# Side-chain swaps in a minibinder against an ester cyclase

The target, an ester cyclase from Roseobacteraceae (possibly one domain of it): MAHGEAQIGPEGYLADYHRWRAAFPDGQVKVVNVITGGDGPDGWAVVEFLNRGTQTGPLHSTLGEFPRSGRRMEVRYCSVMRVQDGKVVEGRDYFDSASIARQLGLVD

The starting binder, 72 residues long: FPRWLRLIAFSSFVAKRKDKNDKSNSKLLKLAKKHLDSFEELDEEKDEIDEEELEKRTDELIKEMFEVFMPQ

Modelled complex:
Amino acid sequence: MAHGEAQIGPEGYLADYHRWRAAFPDGQVKVVNVITGGDGPDGWAVVEFLNRGTQTGPLHSTLGEFPRSGRRMEVRYCSVMRVQDGKVVEGRDYFDSASIARQLGLVD
Amino acid sequence: FPRWLRLIAFSSFVAKRKDKNDKSNSKLLKLAKKHLDSFEELDEEKDEIDEEELEKRTDELIKEMFEVFMPQ
Repeated sequence: MAHGEAQIGPEGYLADYHRWRAAFPDGQVKVVNVITGGDGPDGWAVVEFLNRGTQTGPLHSTLGEFPRSGRRMEVRYCSVMRVQDGKVVEGRDYFDSASIARQLGLVD
Repeated sequence: FPRWLRLIAFSSFVAKRKDKNDKSNSKLLKLAKKHLDSFEELDEEKDEIDEEELEKRTDELIKEMFEVFMPQ
């Protein structure tokens, strides 16, 4: 889907993390911007990341499985989250998946 | 693909708003911040970081952040 999936629990988040680490063992994330709105613990948070790494492991994705490419990836991510009672009750991630695929040689 | 990044993102947000008031989250936020900050300080701290211990702690960190930040 173009927006995020329904929440899948902590095991799903762990699986996402391990898939990322398997594909990009040198993977790094830098927070480049944090924007908040609303009062106190309720409101919205927008966080921009710079995500980079070298695909030295296999990539397991919804598009398929791709052997290591040895290519470097660098892409900006943006997460938009709604906060209620100190919890993230909604979230969406925006990123250029076509750019990722092109950088890693998955579609070209 | 990067859904676990929401947990890291939210911990950054919490650190900006609550760093002095929430002692129960202080240790968790320090660990989450280490992941975020290590990107900028990688060459200097990476030689001293116990990668095996960090990998062991990462599963616990993600579960802890999920329980603290996400609705049950």

All structures and binding outcomes here were computed from models, not measured.

The site combined a target helix, bearing Tyr13, Leu14, Asp16, Tyr17, His18 and Arg21, with strands bearing Val29, Val34, Val47, Phe49, Met81, Val83, Val88 and Asp93. The binder's first helix lay mainly against the strands, and its third against the target helix. A script chose the swaps, all in the binder, and each variant was compared with the parent, the best design up to that point.

## 1. Arg6 to Gln, Leu7 to Tyr, Phe66 to Asn, Glu67 to Asp

Arg6 had formed a salt bridge with target Asp93 and a hydrogen bond to the Gly91 backbone. Leu7 and Phe66 had both rested on target Tyr13, while Glu67 only grazed Lys87.

The variant was predicted to bind more weakly and was dropped. It could not be reliably placed on the target. Lost charge or lost hydrophobic contact could have been responsible.

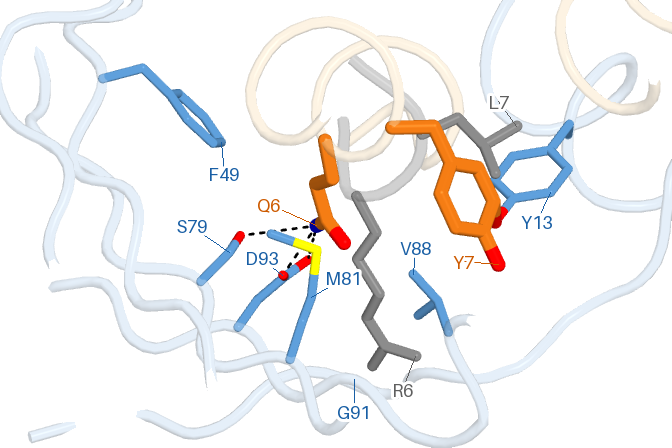
Arg6 to Gln and Leu7 to Tyr near target Tyr13, Gly91 and Asp93, with old side chains gray, new ones orange and target residues blue. These views use one predicted model apiece and draw its polar contacts as dashes; the text goes by what most predictions agree on, which may be fewer bonds.

## 2. Phe1 to Tyr, Arg6 to Leu

Phe1 had lain against target Trp20, and Arg6 had paired with Asp93.

Predicted affinity hardly changed, so the parent stayed. The binding position was uncertain, making this poor evidence that the salt bridge was dispensable.

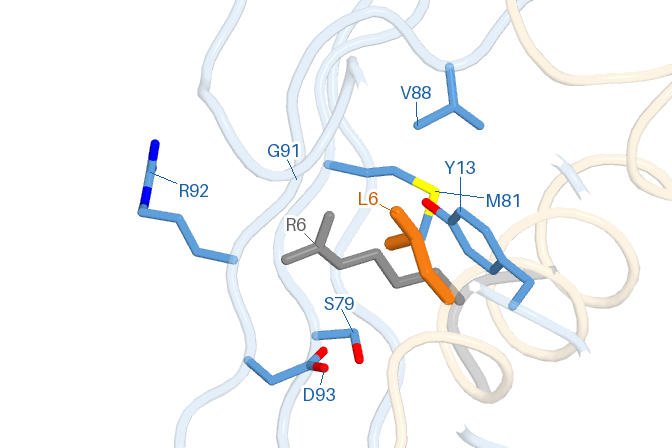
Arg6 to Leu near target Tyr13, Gly91 and Asp93.

## 3. Arg3 to Trp, Phe39 to Trp, Leu42 to Asn, Val68 to Gln

Arg3 had made salt bridges with target Glu5 and Asp16. Phe39 had brushed target Gln28, Leu42 had no stable partner, and Val68's backbone had hydrogen-bonded to Lys87.

These swaps were expected to leave affinity about the same and were not kept. No dependable model of the complex emerged to explain why.

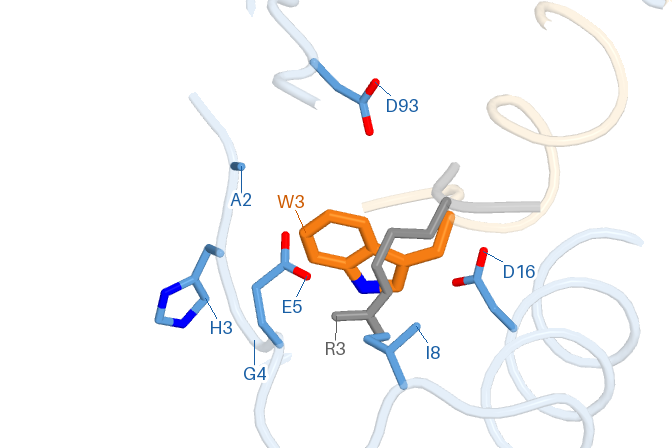
Arg3 to Trp near target Glu5, Ile8 and Asp16.

## 4. Phe1 to Leu, Leu54 to Tyr

Phe1 had touched target Trp20, whereas Leu54, in the third helix, had made no lasting contact.

Predicted to bind more tightly, this variant became the parent. Leu1 met target Phe95, and Tyr54 lay against Arg21. Aromatic rings pair well with arginine, so the tyrosine plausibly helped, although neither swap was tested alone.

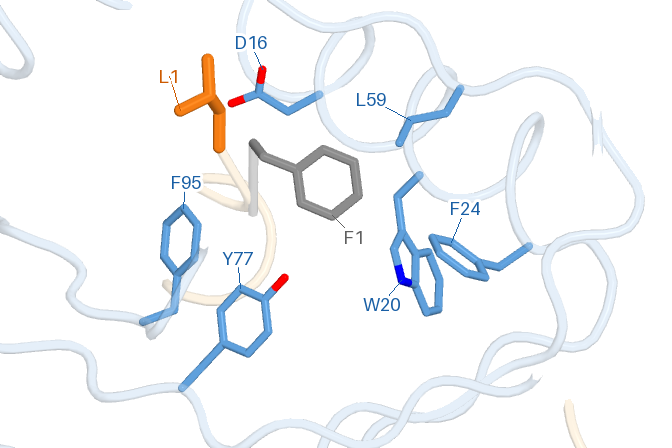
Phe1 to Leu near target Trp20, Tyr77 and Phe95.

## 5. Leu7 to Met, Met70 to Leu

Leu7 had contacted target Tyr13, and Met70, in the binder's tail, had contacted Val88.

The exchange was expected to reduce affinity and was rejected. With no trustworthy placement, the cause remained unclear. Both positions stayed hydrophobic, so shape may have mattered.

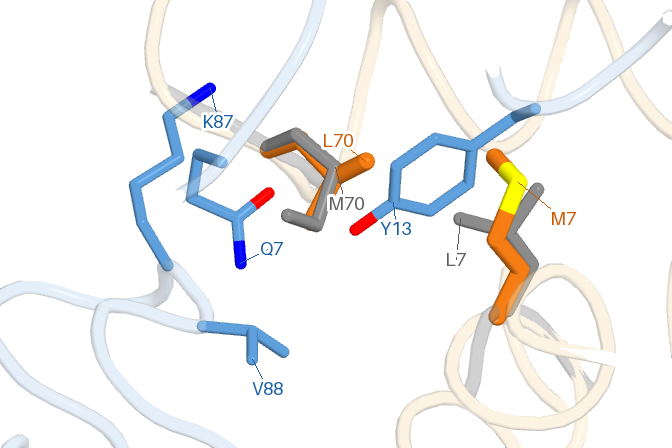
Met70 to Leu and Leu7 to Met near target Tyr13, Lys87 and Val88.

## 6. Pro2 to Tyr, Arg3 to Ala, Tyr54 to Asn, Phe66 to Asn

All four had touched the target: Pro2 at Tyr77 and Phe95, Arg3 at Ile8, Tyr13 and Asp16, Tyr54 at Arg21, and Phe66 at Gly9, Pro10 and Tyr13.

The variant was predicted to bind far more weakly and was discarded. Its position was unresolved, but shrinking three large interface residues together probably removed too much contact.

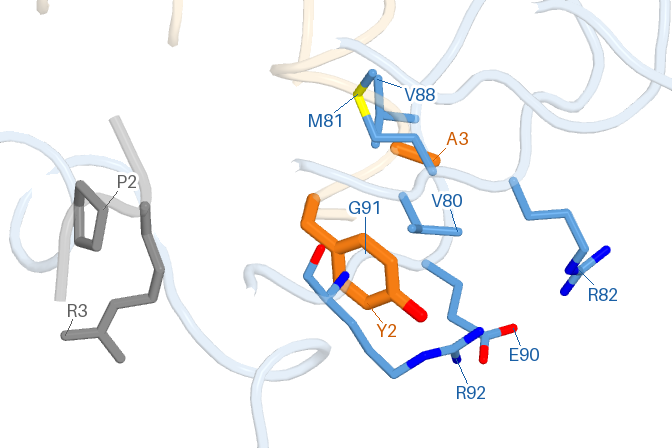
Arg3 to Ala and Pro2 to Tyr, overlaid on the parent's pose, with target Met81, Val88 and Arg92.

## 7. Leu7 to His, Phe10 to Ser

In the first helix, Leu7 had met target Tyr13, and Phe10 had covered Val83, Gly86 and Val88.

A large reduction in affinity was expected, and the parent stood. No reliable binding position was found. Two polar side chains presumably suited this hydrophobic surface poorly, though their effects could not be separated.

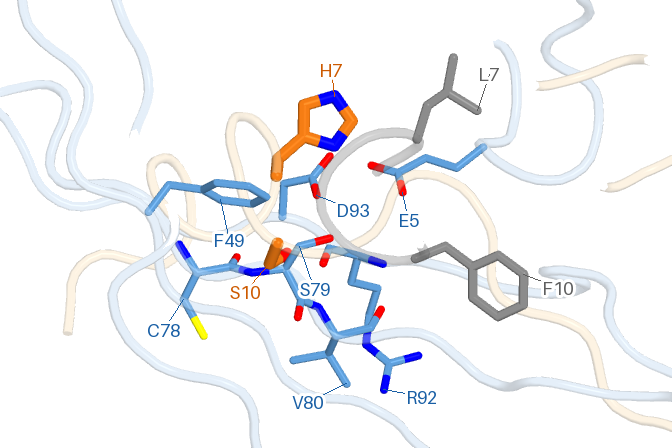
Phe10 to Ser and Leu7 to His, overlaid on the parent's pose, with target Phe49, Ser79 and Asp93.

## 8. Asp59 to Glu

Asp59 had leaned on target Leu14 and hydrogen-bonded to His18.

The variant was predicted to bind about as tightly as the parent, which remained. Glu59 kept both contacts and added packing against His18, suggesting room for either acid.

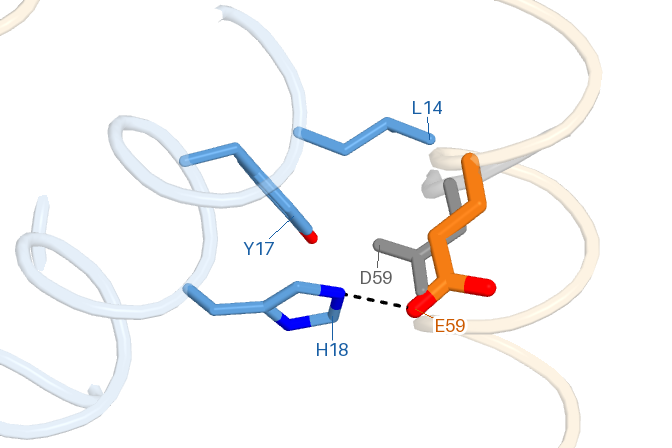
Asp59 to Glu near target Leu14, Tyr17 and His18.

## 9. Phe66 to His

Phe66 had sat against target Gly9, Pro10 and Tyr13.

Little change in affinity was expected, and the swap was set aside. His66 covered the same residues and hydrogen-bonded to the target's Ile8 backbone. A flat ring apparently sufficed, with the extra bond perhaps offsetting the cost of burying polar atoms.

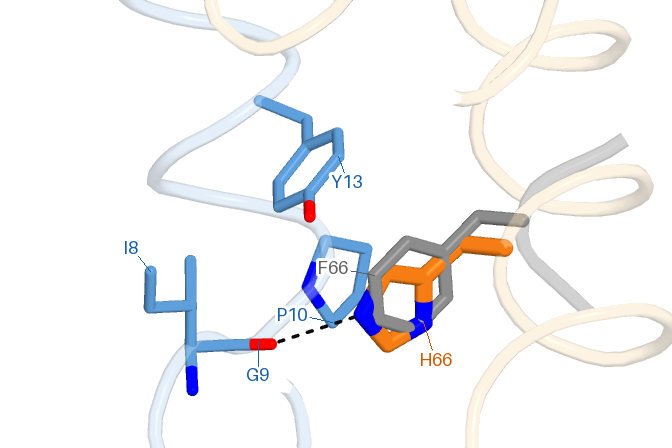
Phe66 to His near target Ile8, Gly9, Pro10 and Tyr13.

## 10. Leu1 to Met, Phe66 to Tyr

Leu1 had contacted target Phe95, and Phe66 the patch around Pro10.

Predicted binding was again similar, leaving the parent in place. Met1 only skimmed target Asp16, while Tyr66 preserved the ring's contacts, consistent with tolerance for different aromatics.

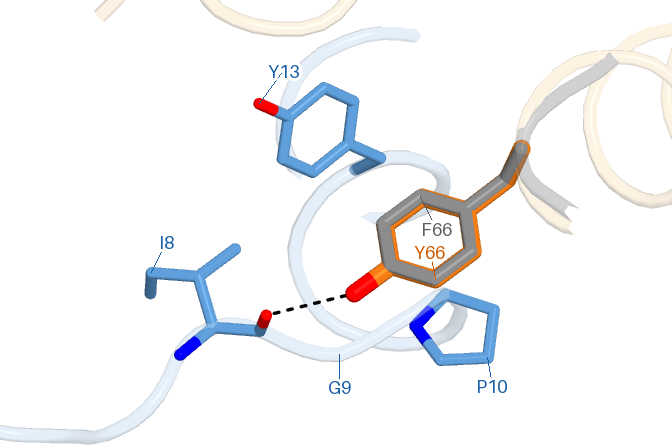
Phe66 to Tyr near target Gly9, Pro10 and Tyr13.

## 11. Asp43 to Gln

Asp43, in the second helix, had scarcely reached target Gln28.

This single swap was expected to enhance affinity and was carried forward. Gln43 lay against Gln28, bonded to it through its own backbone, and hydrogen-bonded to the target's Val29 backbone. A longer, neutral amide, able to donate as well as accept hydrogen bonds, probably suited this strand better. Binder Phe39 also gained contact with Val29.

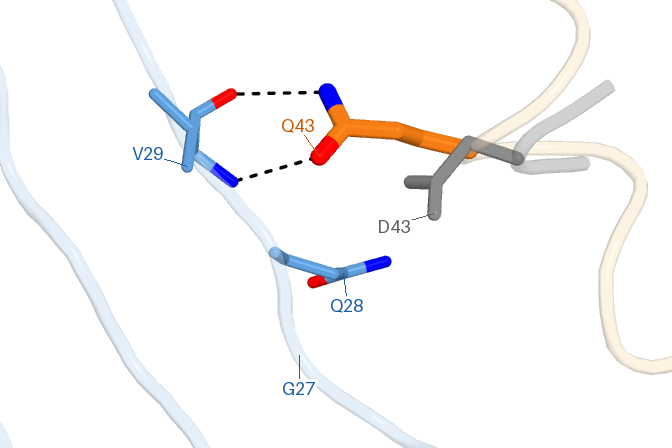
Asp43 to Gln near target Gly27, Gln28 and Val29.

## 12. Ile8 to Trp

Ile8 had rested against target Phe49.

With tryptophan, the binder was predicted to bind more weakly, so isoleucine stayed. Trp8 reached both Phe49 and Val29, but binder Phe39 lost Val29, Phe10 lost Met81, and Lys16 lost its hydrogen bond to Val34. The bulky ring seemed to gain contact at its neighbors' expense.

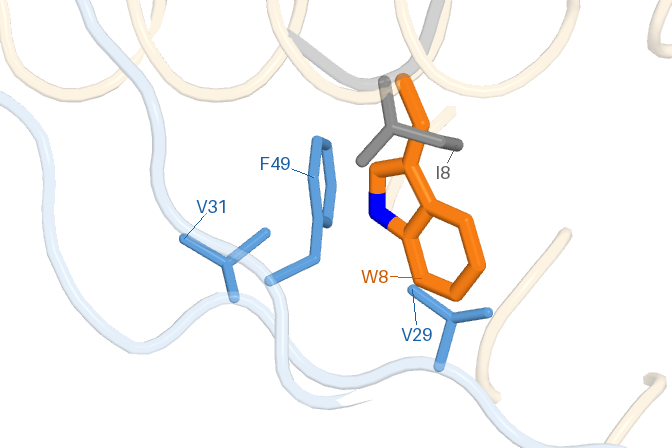
Ile8 to Trp near target Val29, Val31 and Phe49.

## 13. Arg6 to Lys

Arg6 had packed against target Gly91 and Asp93, hydrogen-bonding to the first and pairing with the charge of the second.

The swap was expected to reduce affinity and was not adopted. Lys6 retained only the salt bridge. Arginine's broad guanidinium group evidently offered more than charge in this parent, although the uncertain result in variant 2 cautioned against calling it essential.

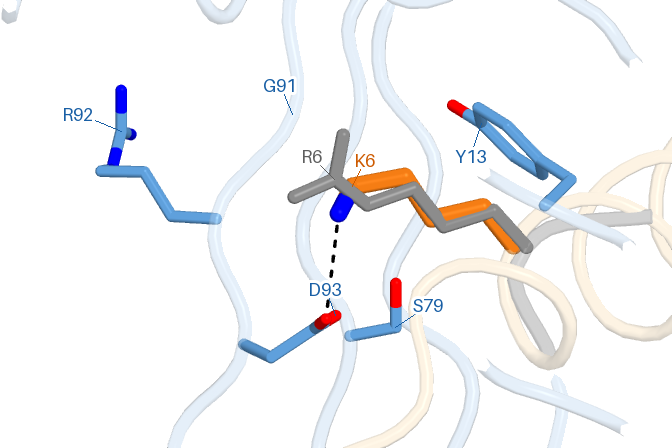
Arg6 to Lys near target Gly91, Arg92 and Asp93.

## 14. Lys16 to His

Lys16, ending the first helix, had touched target Val34 and hydrogen-bonded to its backbone.

The variant was predicted to bind more tightly and replaced the parent. His16 kept the packing but lost the bond. Nearby, binder Phe13 gained target Trp44, and Arg17 bonded to the Pro41 backbone, so the benefit may have come from better seating of this helix end.

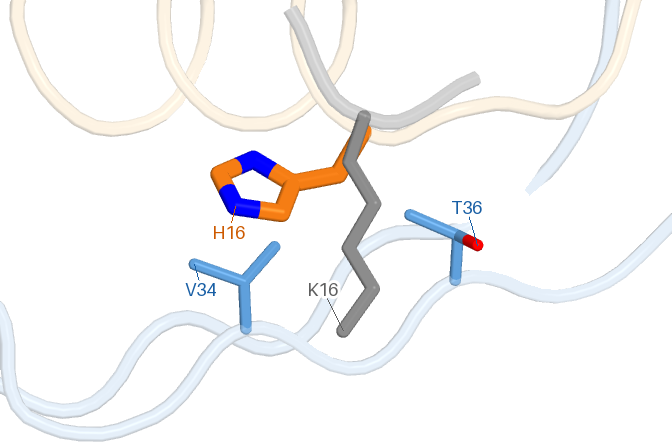
Lys16 to His near target Val34 and Thr36.

## 15. Leu1 to Met, Asn21 to Gln, Glu55 to Asp, Thr58 to Met

Leu1 had touched target Ser61 and Phe95, Glu55 had touched His18, and Thr58 had touched Tyr17. Asn21 had no regular partner.

Together the swaps were expected to enhance affinity, and all passed into the next parent. Met1 contacted target Tyr77 and Phe95, Met58 lay on Tyr17, and Gln21 remained free. Asp55 and binder Glu51 both formed salt bridges with target Arg21. Charge pairing and methionine packing were plausible contributors, but none was isolated, and Met1 had brought no evident gain in variant 10.

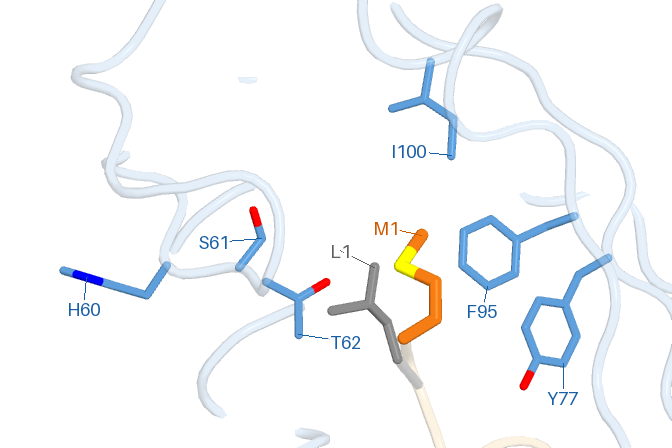
Leu1 to Met near target Ser61, Tyr77 and Phe95.

## 16. Leu5 to Val, Asp22 to His

Leu5 had nestled among target Val29, Phe49 and Tyr77, while Asp22 had no persistent contact.

Weaker binding was predicted, and the parent was retained. Val5 touched the same residues and His22 none, so contacts did not explain the loss. Valine may have filled the space less well or destabilized the helix.

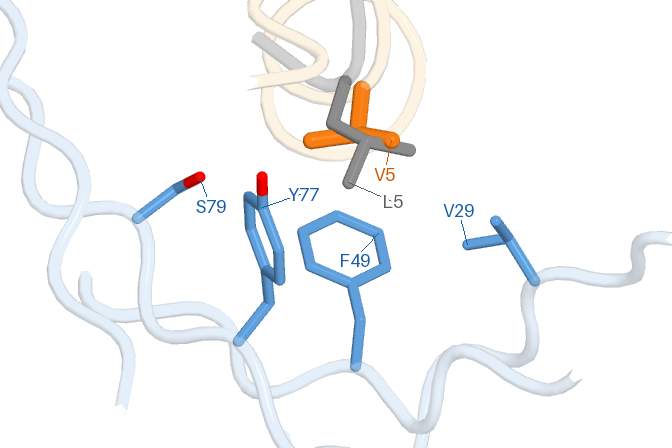
Leu5 to Val near target Val29, Phe49 and Tyr77.

## 17. Arg3 to Pro, Asp19 to Asn, Lys63 to Met, Met70 to Phe

Arg3's backbone had hydrogen-bonded to target Asp16. Asp19 had touched target Gly40 and Lys63 had touched Leu14, while Met70 by now had no steady partner.

This combination was expected to reduce affinity and was dropped. Pro3 met target Tyr13 and Asp16, Met63 met Pro10, and Phe70 met Ala6, but Asn19 lost contact. Proline lacks a backbone NH, so the missing bond to Asp16 was one possible cause.

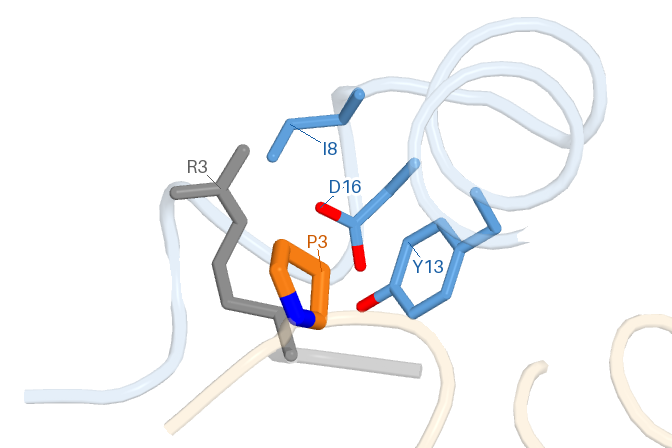
Arg3 to Pro near target Ile8, Tyr13 and Asp16.

## 18. Phe10 to Ala, Asp22 to Gly, Lys46 to Gln, Phe66 to Tyr

Phe10 had covered target Met81, Val83 and Val88, and Phe66 the Pro10 patch. Lys46 had bonded to the target's Pro25 backbone, close to the like charge of Arg21. Asp22 had been free.

The variant was predicted to bind about equally well and was not kept. Ala10 retained only Met81, Tyr66 kept its patch, and Gly22 remained free. Gln46 hydrogen-bonded to target Gly27 and Gln28, which, with relief of charge repulsion, may have compensated for the lost ring.

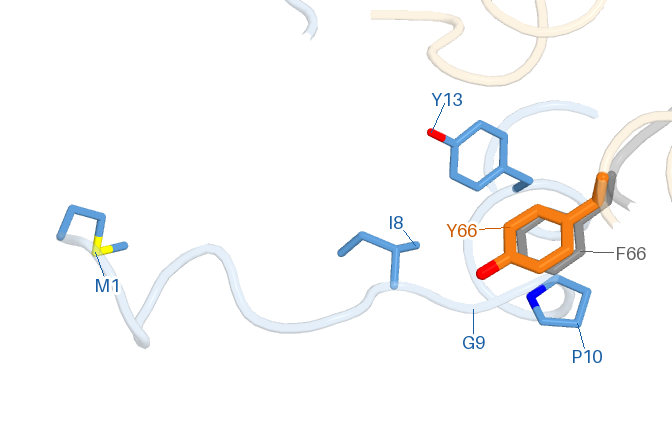
Phe66 to Tyr near target Gly9, Pro10 and Tyr13.

## What the predictions favored

Variant 15 was the best design, with a confidently modelled interface, and was predicted to bind far more tightly than the start. It carried Met1, His16, Gln21, Gln43, Tyr54, Asp55 and Met58.

Its sequence: MPRWLRLIAFSSFVAHRKDKQDKSNSKLLKLAKKHLDSFEELQEEKDEIDEEEYDKRMDELIKEMFEVFMPQ

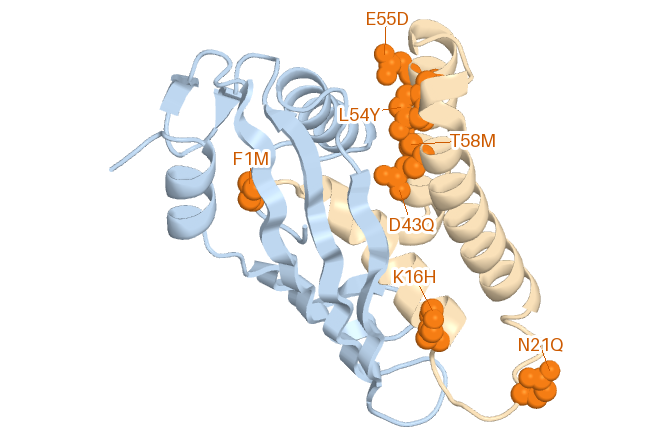
The final complex, with the target pale blue, the binder pale orange and side chains differing from the start as orange spheres.

The predictions favored a hydrophobic first helix against the target's strands, with binder Leu5 and Ile8 at Phe49, Ala9 at Val47, and Phe10 and Phe13 around Val83. Against the target helix, they favored Leu7 at Tyr13, Met58 and Ile62 at Tyr17, and an aromatic ring at position 66 over Pro10.

Among polar contacts, the best models placed binder Arg6 at target Asp93, Gln43 at the Val29 backbone, His16 at Val34, and an acid at position 59 beside His18. Binder Tyr54, Glu51 and Asp55 surrounded target Arg21.

The clearest things to avoid were tryptophan at binder position 8 and lysine at 6. Combined swaps also argued, less directly, against replacing Leu7, shortening Leu5, placing proline at 3, or putting small polar residues at 10 or 66.